Mutating an antibody Fv against a LuxR-type helix-turn-helix protein

The target was an HTH luxR-type domain-containing protein from Bacillota.

Target sequence: MSTYRPEKILDRLTPREIELLQKLVQSQSMKELAKELYISERTLYNHLTNIYSKLDASNLIEAYNKAMELGYINPVM

Starting Fv, numbered sequentially along each chain: VH: QVQLQESGPGLVAPSQSLSITCTVSGFSLTDYGVNWVRQPPGKGLEWLGMIRKGGSTAYNSALKSRLSISKDNSKSQVFLKMNSLHTDDTARYYCARNEGPSLDYWGQGTTVTVSS VL: DIVLTQSPASLSASVGETVTITCRASGNIIDVLAWYQQKQGKSPQLLVYYASNLADGVPSRFSGSGSGTQYSLKINSLQPDDFGSYYCQHSLSTSTFGGGTKLEIK

In silico complex, binder last:
């Protein structure tokens, strides 16, 4: 039957995950952002993995767009 | 043990359709997306598209009108279909697993020749 | 669409030398860049992800660097097993590969 579920329930993004996603799309480097946030690159990538899972996204721009559609992020960015 | 294996028709005539199956093991298609990449003889890699763990797809914009990617999670299979084949669609076709934005495991690839 | 331009297209070098391959993006890709090695007749293998992180099992003589629009793969002390083709890839939105760099033994 269908493998797509249009009503898939997504866990909410945390305030930290929202902040991270907003900062990443404005950044020149993930490495520098990790330093700015005082977290390891591994921790940053783990946050991105969780964000991608919660939004059913496979890249940063897709995740950002889905976060805007769901109302987590203002569209003026 | 993560593995991906492509299976395709080998030889196909122009104007017909190509169907390739990627069979995966060692991970669930509900946890990882899969990408399709091709490589014409002696040339570079070309990204074709992907199917996400949730079942949505994305495609190379230049080829989108001819491509369809689908999957069957219970059979651990991902399917590539390409319509209206040309001789320049001759290539080795790979499937590869997403790990974040990167492709960490690749199949061996299957060669498809489009010839009259 | 962001285009990746790899240079050089081909490179000859001797075992023991150090080489650098570059990948220039037509727009900012925020370190969302990977490097792959493909030996003749084989599938590509991931070397570097997020511009500078080595994939598991990759020797430390490989290193990735760069940010924004300029990225590099450096191979120190070339070994016979390192000869082959190298590709960069971005996955910021959809995905695109660079044109490749063929590394040949001199």
């Amino acid at each position: 039957m269908s493998t797509y579920r249009p009503e898939k329930i997504l866990d909410r993004l945390t305030p930290r995950e929202i902040e991270l996603l907003q900062k990443l799309v404005q950044s020149q480097s993930m490495k520098e952002l990790a330093k700015e946030l005082y977290i390891s690159e591994r921790t940053l990538y783990n946050h991105l993995t969780n964000i991608y899972s919660k939004l059913d996204a496979s890249n940063l721009i897709e995740a950002y767009n889905k976060a805007m559609e769901l109302g987590y992020i203002n569209p003026v960015m | 043990q993560v593995q991906l294996q492509e299976s395709g028709p080998g030889l196909v005539a122009p104007s017909q359709s190509l169907s390739i199956t990627c069979t995966v093991s060692g991970f669930s298609l509900t946890d990882y997306g899969v990408n399709w990449v091709r490589q014409p003889p002696g040339k570079g890699l070309e990204w074709l598209g992907m199917i996400r763990k949730g079942g949505s797809t994305a495609y190379n914009s230049a080829l989108k009108s001819r491509l369809s990617i689908s999957k069957d999670n219970s059979k651990s299979q991902v399917f590539l279909k390409m319509n209206s084949l040309h001789t320049d669609d001759t290539a080795r076709y790979y499937c590869a697993r997403n790990e974040g934005p990167s492709l960490d495991y690749w199949g061996q690839g299957t060669t498809v020749t489009v010839s009259s | 669409d962001i285009v990746l331009t790899q240079s050089p297209a081909s490179l000859s070098a001797s075992v023991g030398e150090t080489v650098t391959i570059t990948c220039r993006a037509s727009g900012n890709i925020i370190d969302v860049l990977a490097w792959y090695q493909q030996k003749q007749g084989k599938s590509p293998q991931l070397l570097v992800y997020y511009a500078s992180n080595l994939a598991d099992g990759v020797p430390s003589r490989f290193s990735g660097s760069g940010s924004g629009t300029q990225y590099s793969l450096k191979i120190n002390s070339l070994q016979p097993d390192d000869f082959g083709s190298y590709y960069c890839q971005h996955s910021l939105s959809t995905s695109t590969f660079g044109g490749g760099t063929k590394l040949e033994i001199k």

Every structure and binding effect described here was predicted by computation, not measured.

The first mutant was light D31Y. The aspartate, in CDR-L1, lay against target S29 and M30 and hydrogen-bonded to S29 and the backbone of M30 and K31. The mutation was predicted to destabilize the complex greatly. No reliable pose emerged, but tyrosine probably could not replace a small carboxylate accepting hydrogen bonds at the start of a helix.

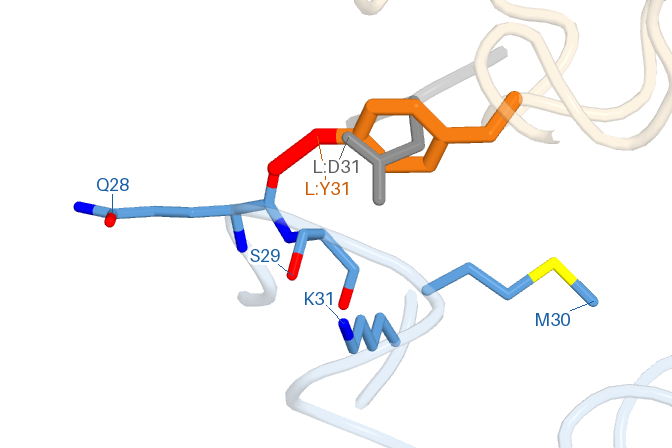
Light D31Y beside target Q28, S29, M30 and K31, with the old side chain gray, the new one orange and target residues blue. Dashes in these pictures mark polar contacts in a single prediction; the text counts only contacts that most of the models share.

Heavy P101Y replaced a CDR-H3 proline that grazed target S58. This mutant was expected to be far less able to bind. Its placement was too uncertain for contacts to explain the loss, though proline may have maintained the loop's shape.

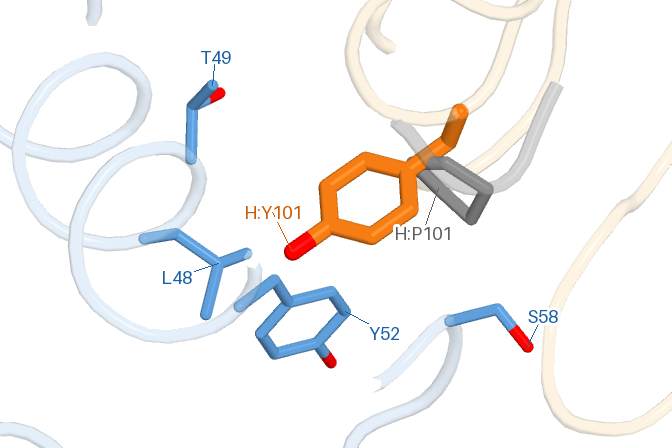
Heavy P101Y with target L48, T49, Y52 and S58.

Heavy G100E changed the neighboring glycine, also in faint contact with target S58. Predicted binding rose sharply, and this mutant became the incumbent. The glutamate rested against target Y52 and S58 without a salt bridge, suggesting that it helped by filling space.

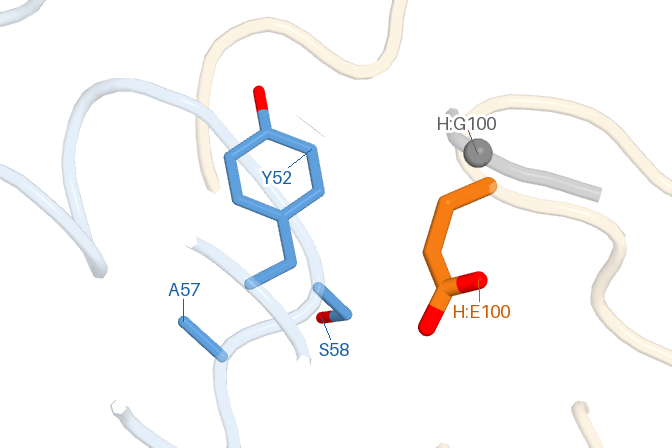
Heavy G100E with target Y52, A57 and S58.

Light N28L removed a CDR-L1 asparagine that touched target Q28 and hydrogen-bonded to the S27 backbone. Modelled affinity fell steeply. Leucine still touched target Q28, but the hydrogen bond disappeared and the binder shifted, pulling heavy M50 and R52 off target S58. That bond may have helped orient the antibody.

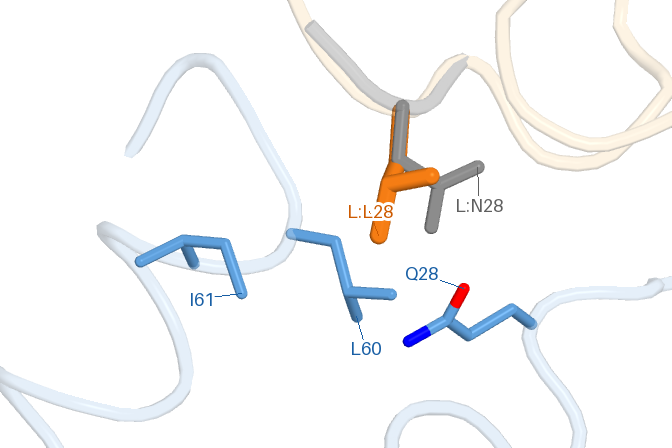
Light N28L with target Q28, L60 and I61, the old binder overlaid on the new pose.

Heavy G54K and light V32I came together. The CDR-H2 glycine had bonded through its backbone to target D56, while the CDR-L1 valine brushed target M30. The pair was computed to stabilize the complex and was carried forward. The lysine lay against target D56 and hydrogen-bonded to the S53 backbone, the isoleucine reached target M30 and L60, and light L92 gained a backbone bond to target L60. Either the polar contact or the fuller hydrophobic packing could have been responsible.

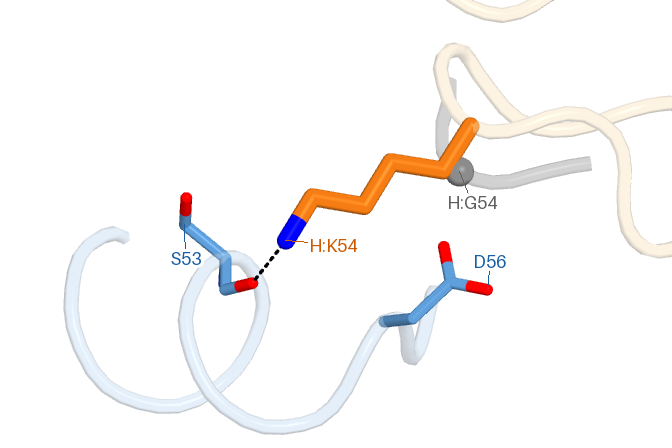
Heavy G54K with target S53 and D56.

Light S93I altered a CDR-L3 serine that touched target I61 and bonded through its backbone to target N59. The mutant was predicted to bind less well than the incumbent. The pose shifted, placing isoleucine against target T49 and Y52 and breaking the bond from heavy R52 to target S58. A branched side chain perhaps did not fit the original site.

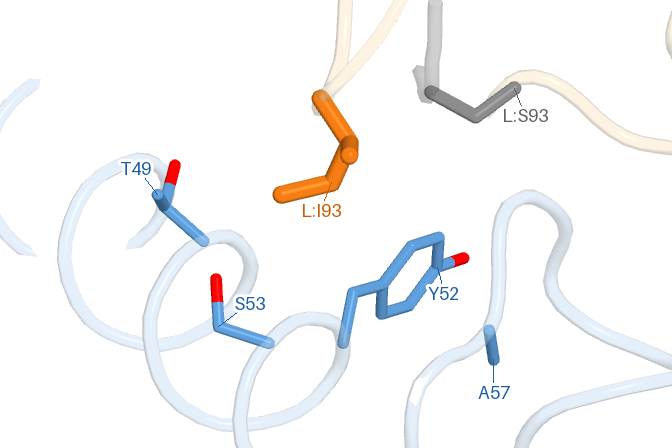
Light S93I with target T49, Y52, S53 and A57, the old binder overlaid on the new pose.

Light S91N lengthened a CDR-L3 serine that scarcely reached target N59. Computed binding stayed about level, and the incumbent stood. Asparagine added a hydrogen bond to the target S58 backbone, which may only have repaid the cost of shedding water.

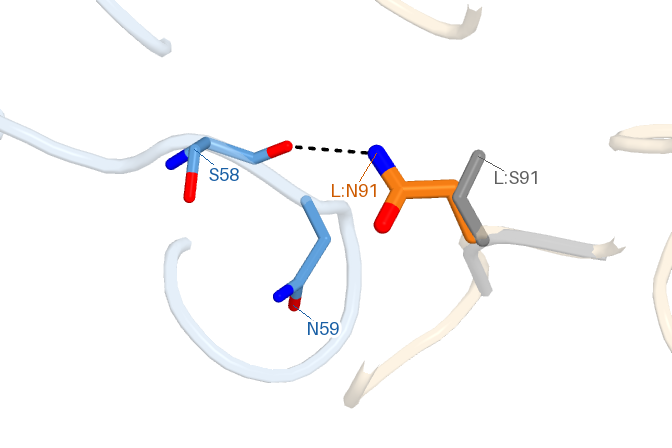
Light S91N with target S58 and N59.

Heavy K53W replaced a CDR-H2 lysine then in marginal contact with target S53. Predicted affinity dropped substantially. Tryptophan settled against that serine, while light L92 lost its backbone bond to target L60. These modest changes did not explain so large a loss.

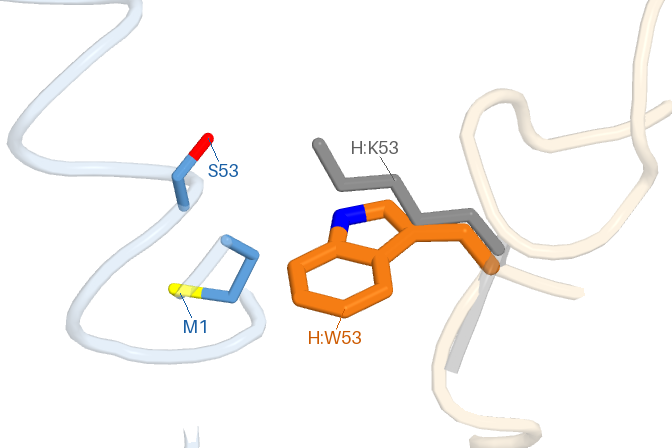
Heavy K53W with target M1 and S53.

Light D31F and light S93D together replaced the aspartate bonded to target S29, M30 and K31 and the serine beside target N59 and I61. They were predicted to destabilize the complex severely. In a different pose, phenylalanine lay along target S27 through M30 without the old hydrogen bonds, and light D93 found no lasting partner. Losing those bonds was a plausible cause, though either mutation could have contributed.

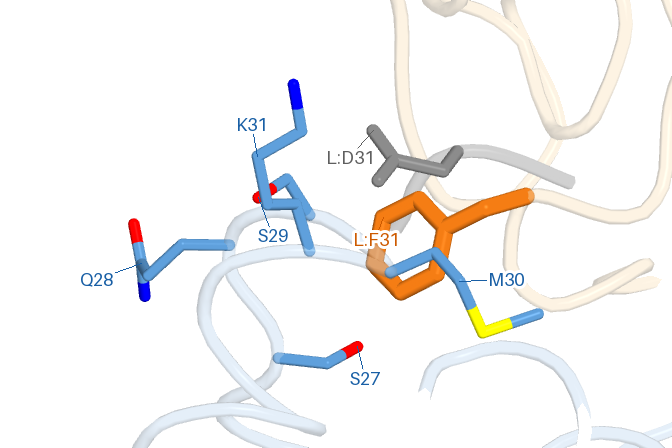
Light D31F with target S27, Q28, S29, M30 and K31.

Light L92F changed a CDR-L3 leucine that lay against target L60 and I61 and bonded to both, backbone to backbone. The mutant was expected to be better able to bind and became the incumbent. Phenylalanine kept those interactions, and light I30 gained contact with target Q28 and L60, although some packing elsewhere was lost. The ring probably covered this hydrophobic patch more fully.

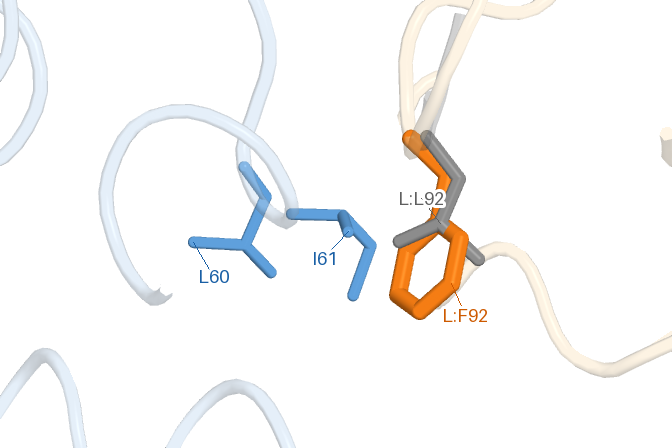
Light L92F with target L60 and I61.

Heavy S56N replaced a CDR-H2 serine hydrogen-bonded to target D56. Modelled binding dropped. Yet asparagine made hydrogen bonds with both target D56 and E62, so the contacts offered no clear explanation. Extra polar contacts do not always pay for the water they displace.

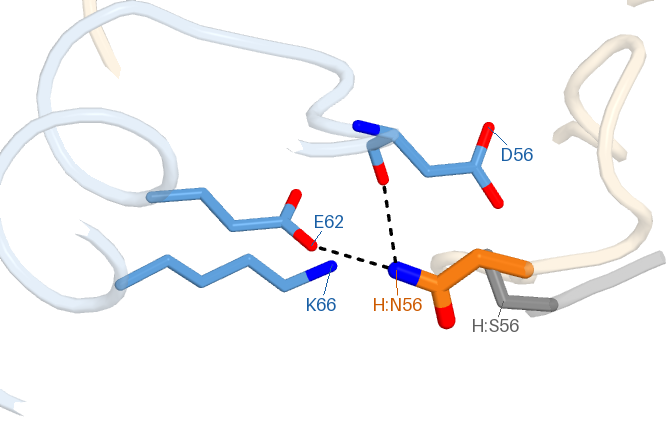
Heavy S56N with target D56, E62 and K66.

Light S91N was then made in the newer incumbent, where the serine skimmed target S58, N59 and L60. Predicted affinity was roughly preserved, and the mutation was not kept. Asparagine again bonded to the target S58 backbone and now also leaned on N59, apparently another even trade.

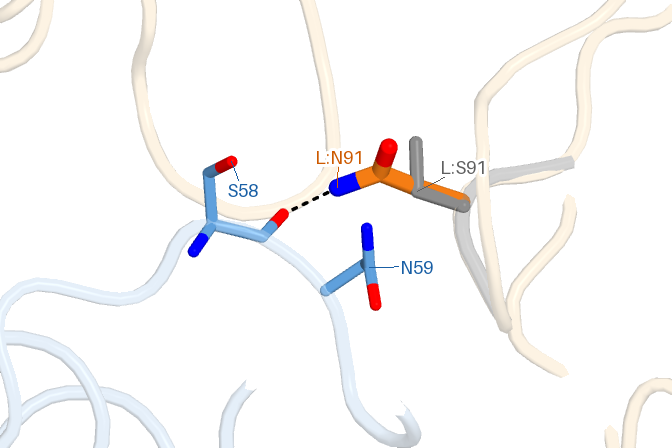
Light S91N with target S58 and N59.

Light Y50M removed a CDR-L2 ring nestled against target M30, Y45 and L48. The change was computed to destabilize the complex. Methionine retained target M30 and Y45 but missed L48, and light N53 lost its hydrogen bond to target Y45. A broad, rigid ring seemed to suit this surface better than a flexible chain.

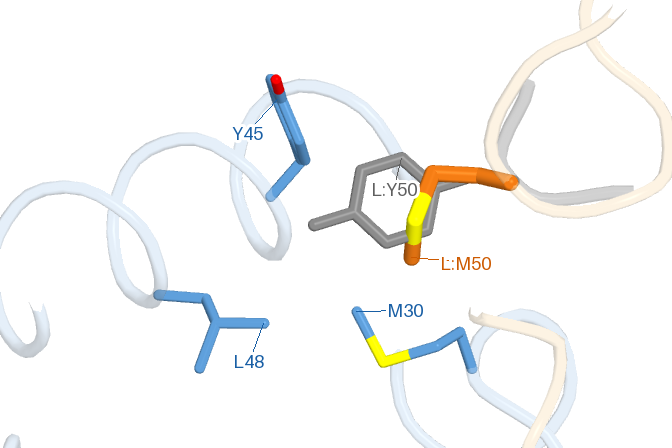
Light Y50M with target M30, Y45 and L48.

Light S91I changed the serine at the fringe of target S58, N59 and L60. This mutant was predicted to be much less able to bind. The binder shifted, leaving isoleucine just within reach of target Y45 and separating heavy R52 from target D56 and A57. Since asparagine had been tolerated, the likely trouble was branching near the backbone or lost polarity.

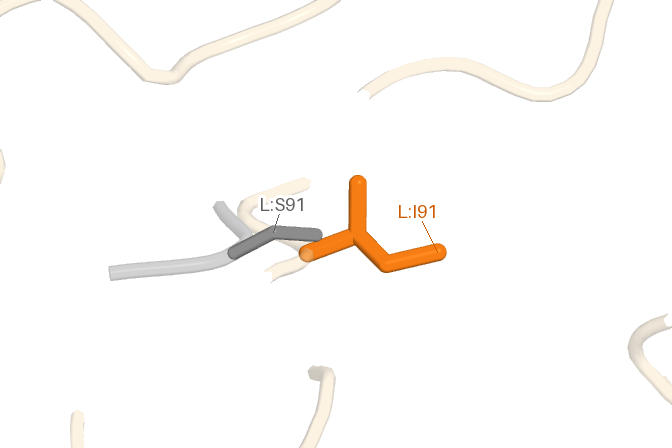
Light S91I, with the old binder overlaid on the new pose.

Heavy K54G and heavy E100G restored the original glycines, removing a lysine that engaged target S53 and D56 and a glutamate resting on target Y52. Computed binding dropped sharply. Heavy G54 bonded through its backbone to target D56, and heavy G100 hardly reached target Y52. Lost packing there would fit the earlier result for heavy G100E, but the lysine's share remained unknown.

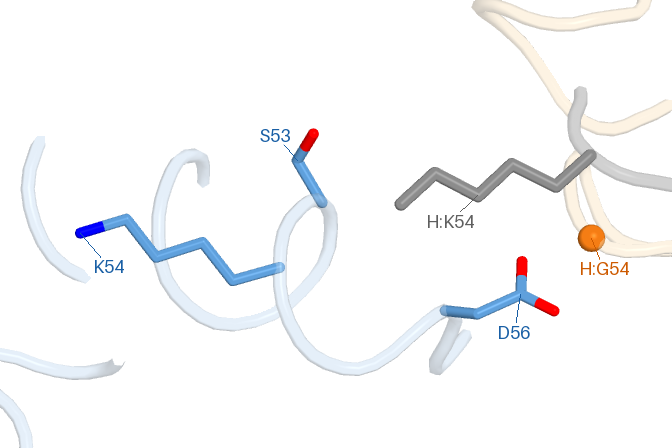
Heavy K54G with target S53, K54 and D56.

Light N53P and light F92S replaced a CDR-L2 asparagine hydrogen-bonded to target Y45 and the phenylalanine covering target L60 and I61. Modelled affinity fell a long way. Proline touched target Y45 without bonding, and serine kept only the backbone bond to target I61. Both losses could have mattered, and the mutant did not separate them.

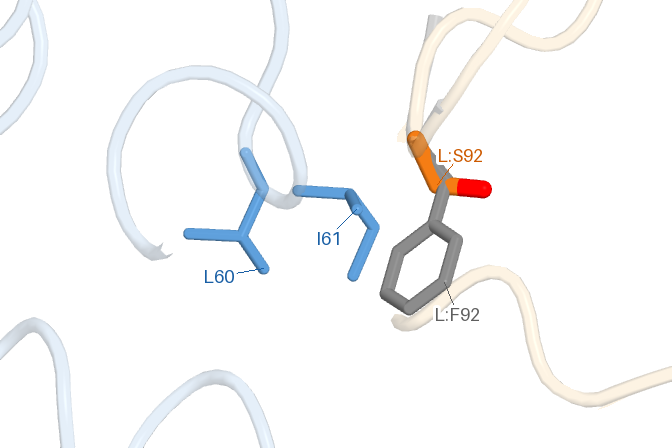
Light F92S with target L60 and I61.

Light D31S shortened the aspartate bonded to target S29 and the M30 and K31 backbone. It was predicted to destabilize the complex greatly. Serine merely touched target S29. With small and large replacements both faring poorly, the carboxylate's hydrogen bonds seemed to matter more than size.

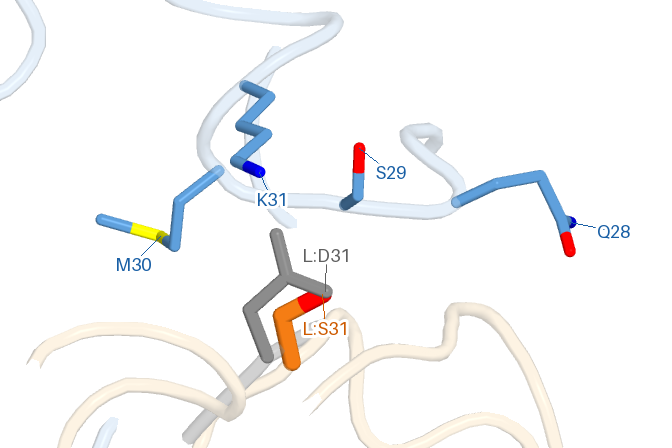
Light D31S with target Q28, S29, M30 and K31.

The best design overall carried heavy G54K, heavy G100E, light V32I and light L92F. Its interface was modelled with confidence, and it was predicted to bind far better than the starting Fv.

Final sequence: VH: QVQLQESGPGLVAPSQSLSITCTVSGFSLTDYGVNWVRQPPGKGLEWLGMIRKKGSTAYNSALKSRLSISKDNSKSQVFLKMNSLHTDDTARYYCARNEEPSLDYWGQGTTVTVSS VL: DIVLTQSPASLSASVGETVTITCRASGNIIDILAWYQQKQGKSPQLLVYYASNLADGVPSRFSGSGSGTQYSLKINSLQPDDFGSYYCQHSFSTSTFGGGTKLEIK

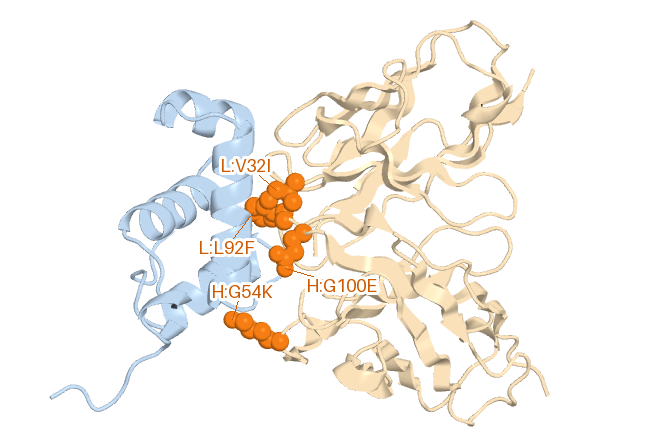
The final complex, with the target pale blue, the binder pale orange and side chains that differ from the start as orange spheres.

The predictions favored a light chain that combined polar anchors with hydrophobic cover. The anchors were aspartate at light 31, facing the helix start at target M30 and K31, and asparagine at light 28, facing the target S27 backbone. The cover came from aromatic rings at light 50, against target M30, Y45 and L48, and at light 92, against target L60 and I61. On the heavy chain, they favored glutamate at 100, reaching target Y52. Lysine at heavy 54 and isoleucine at light 32 were supported only as a pair.

The predictions disfavored replacing either anchor, putting isoleucine at light 91 or 93, and exchanging heavy K53 or P101 for a large aromatic. Added hydrogen bonds were not enough: asparagine brought no predicted gain at light 91 and did worse than serine at heavy 56.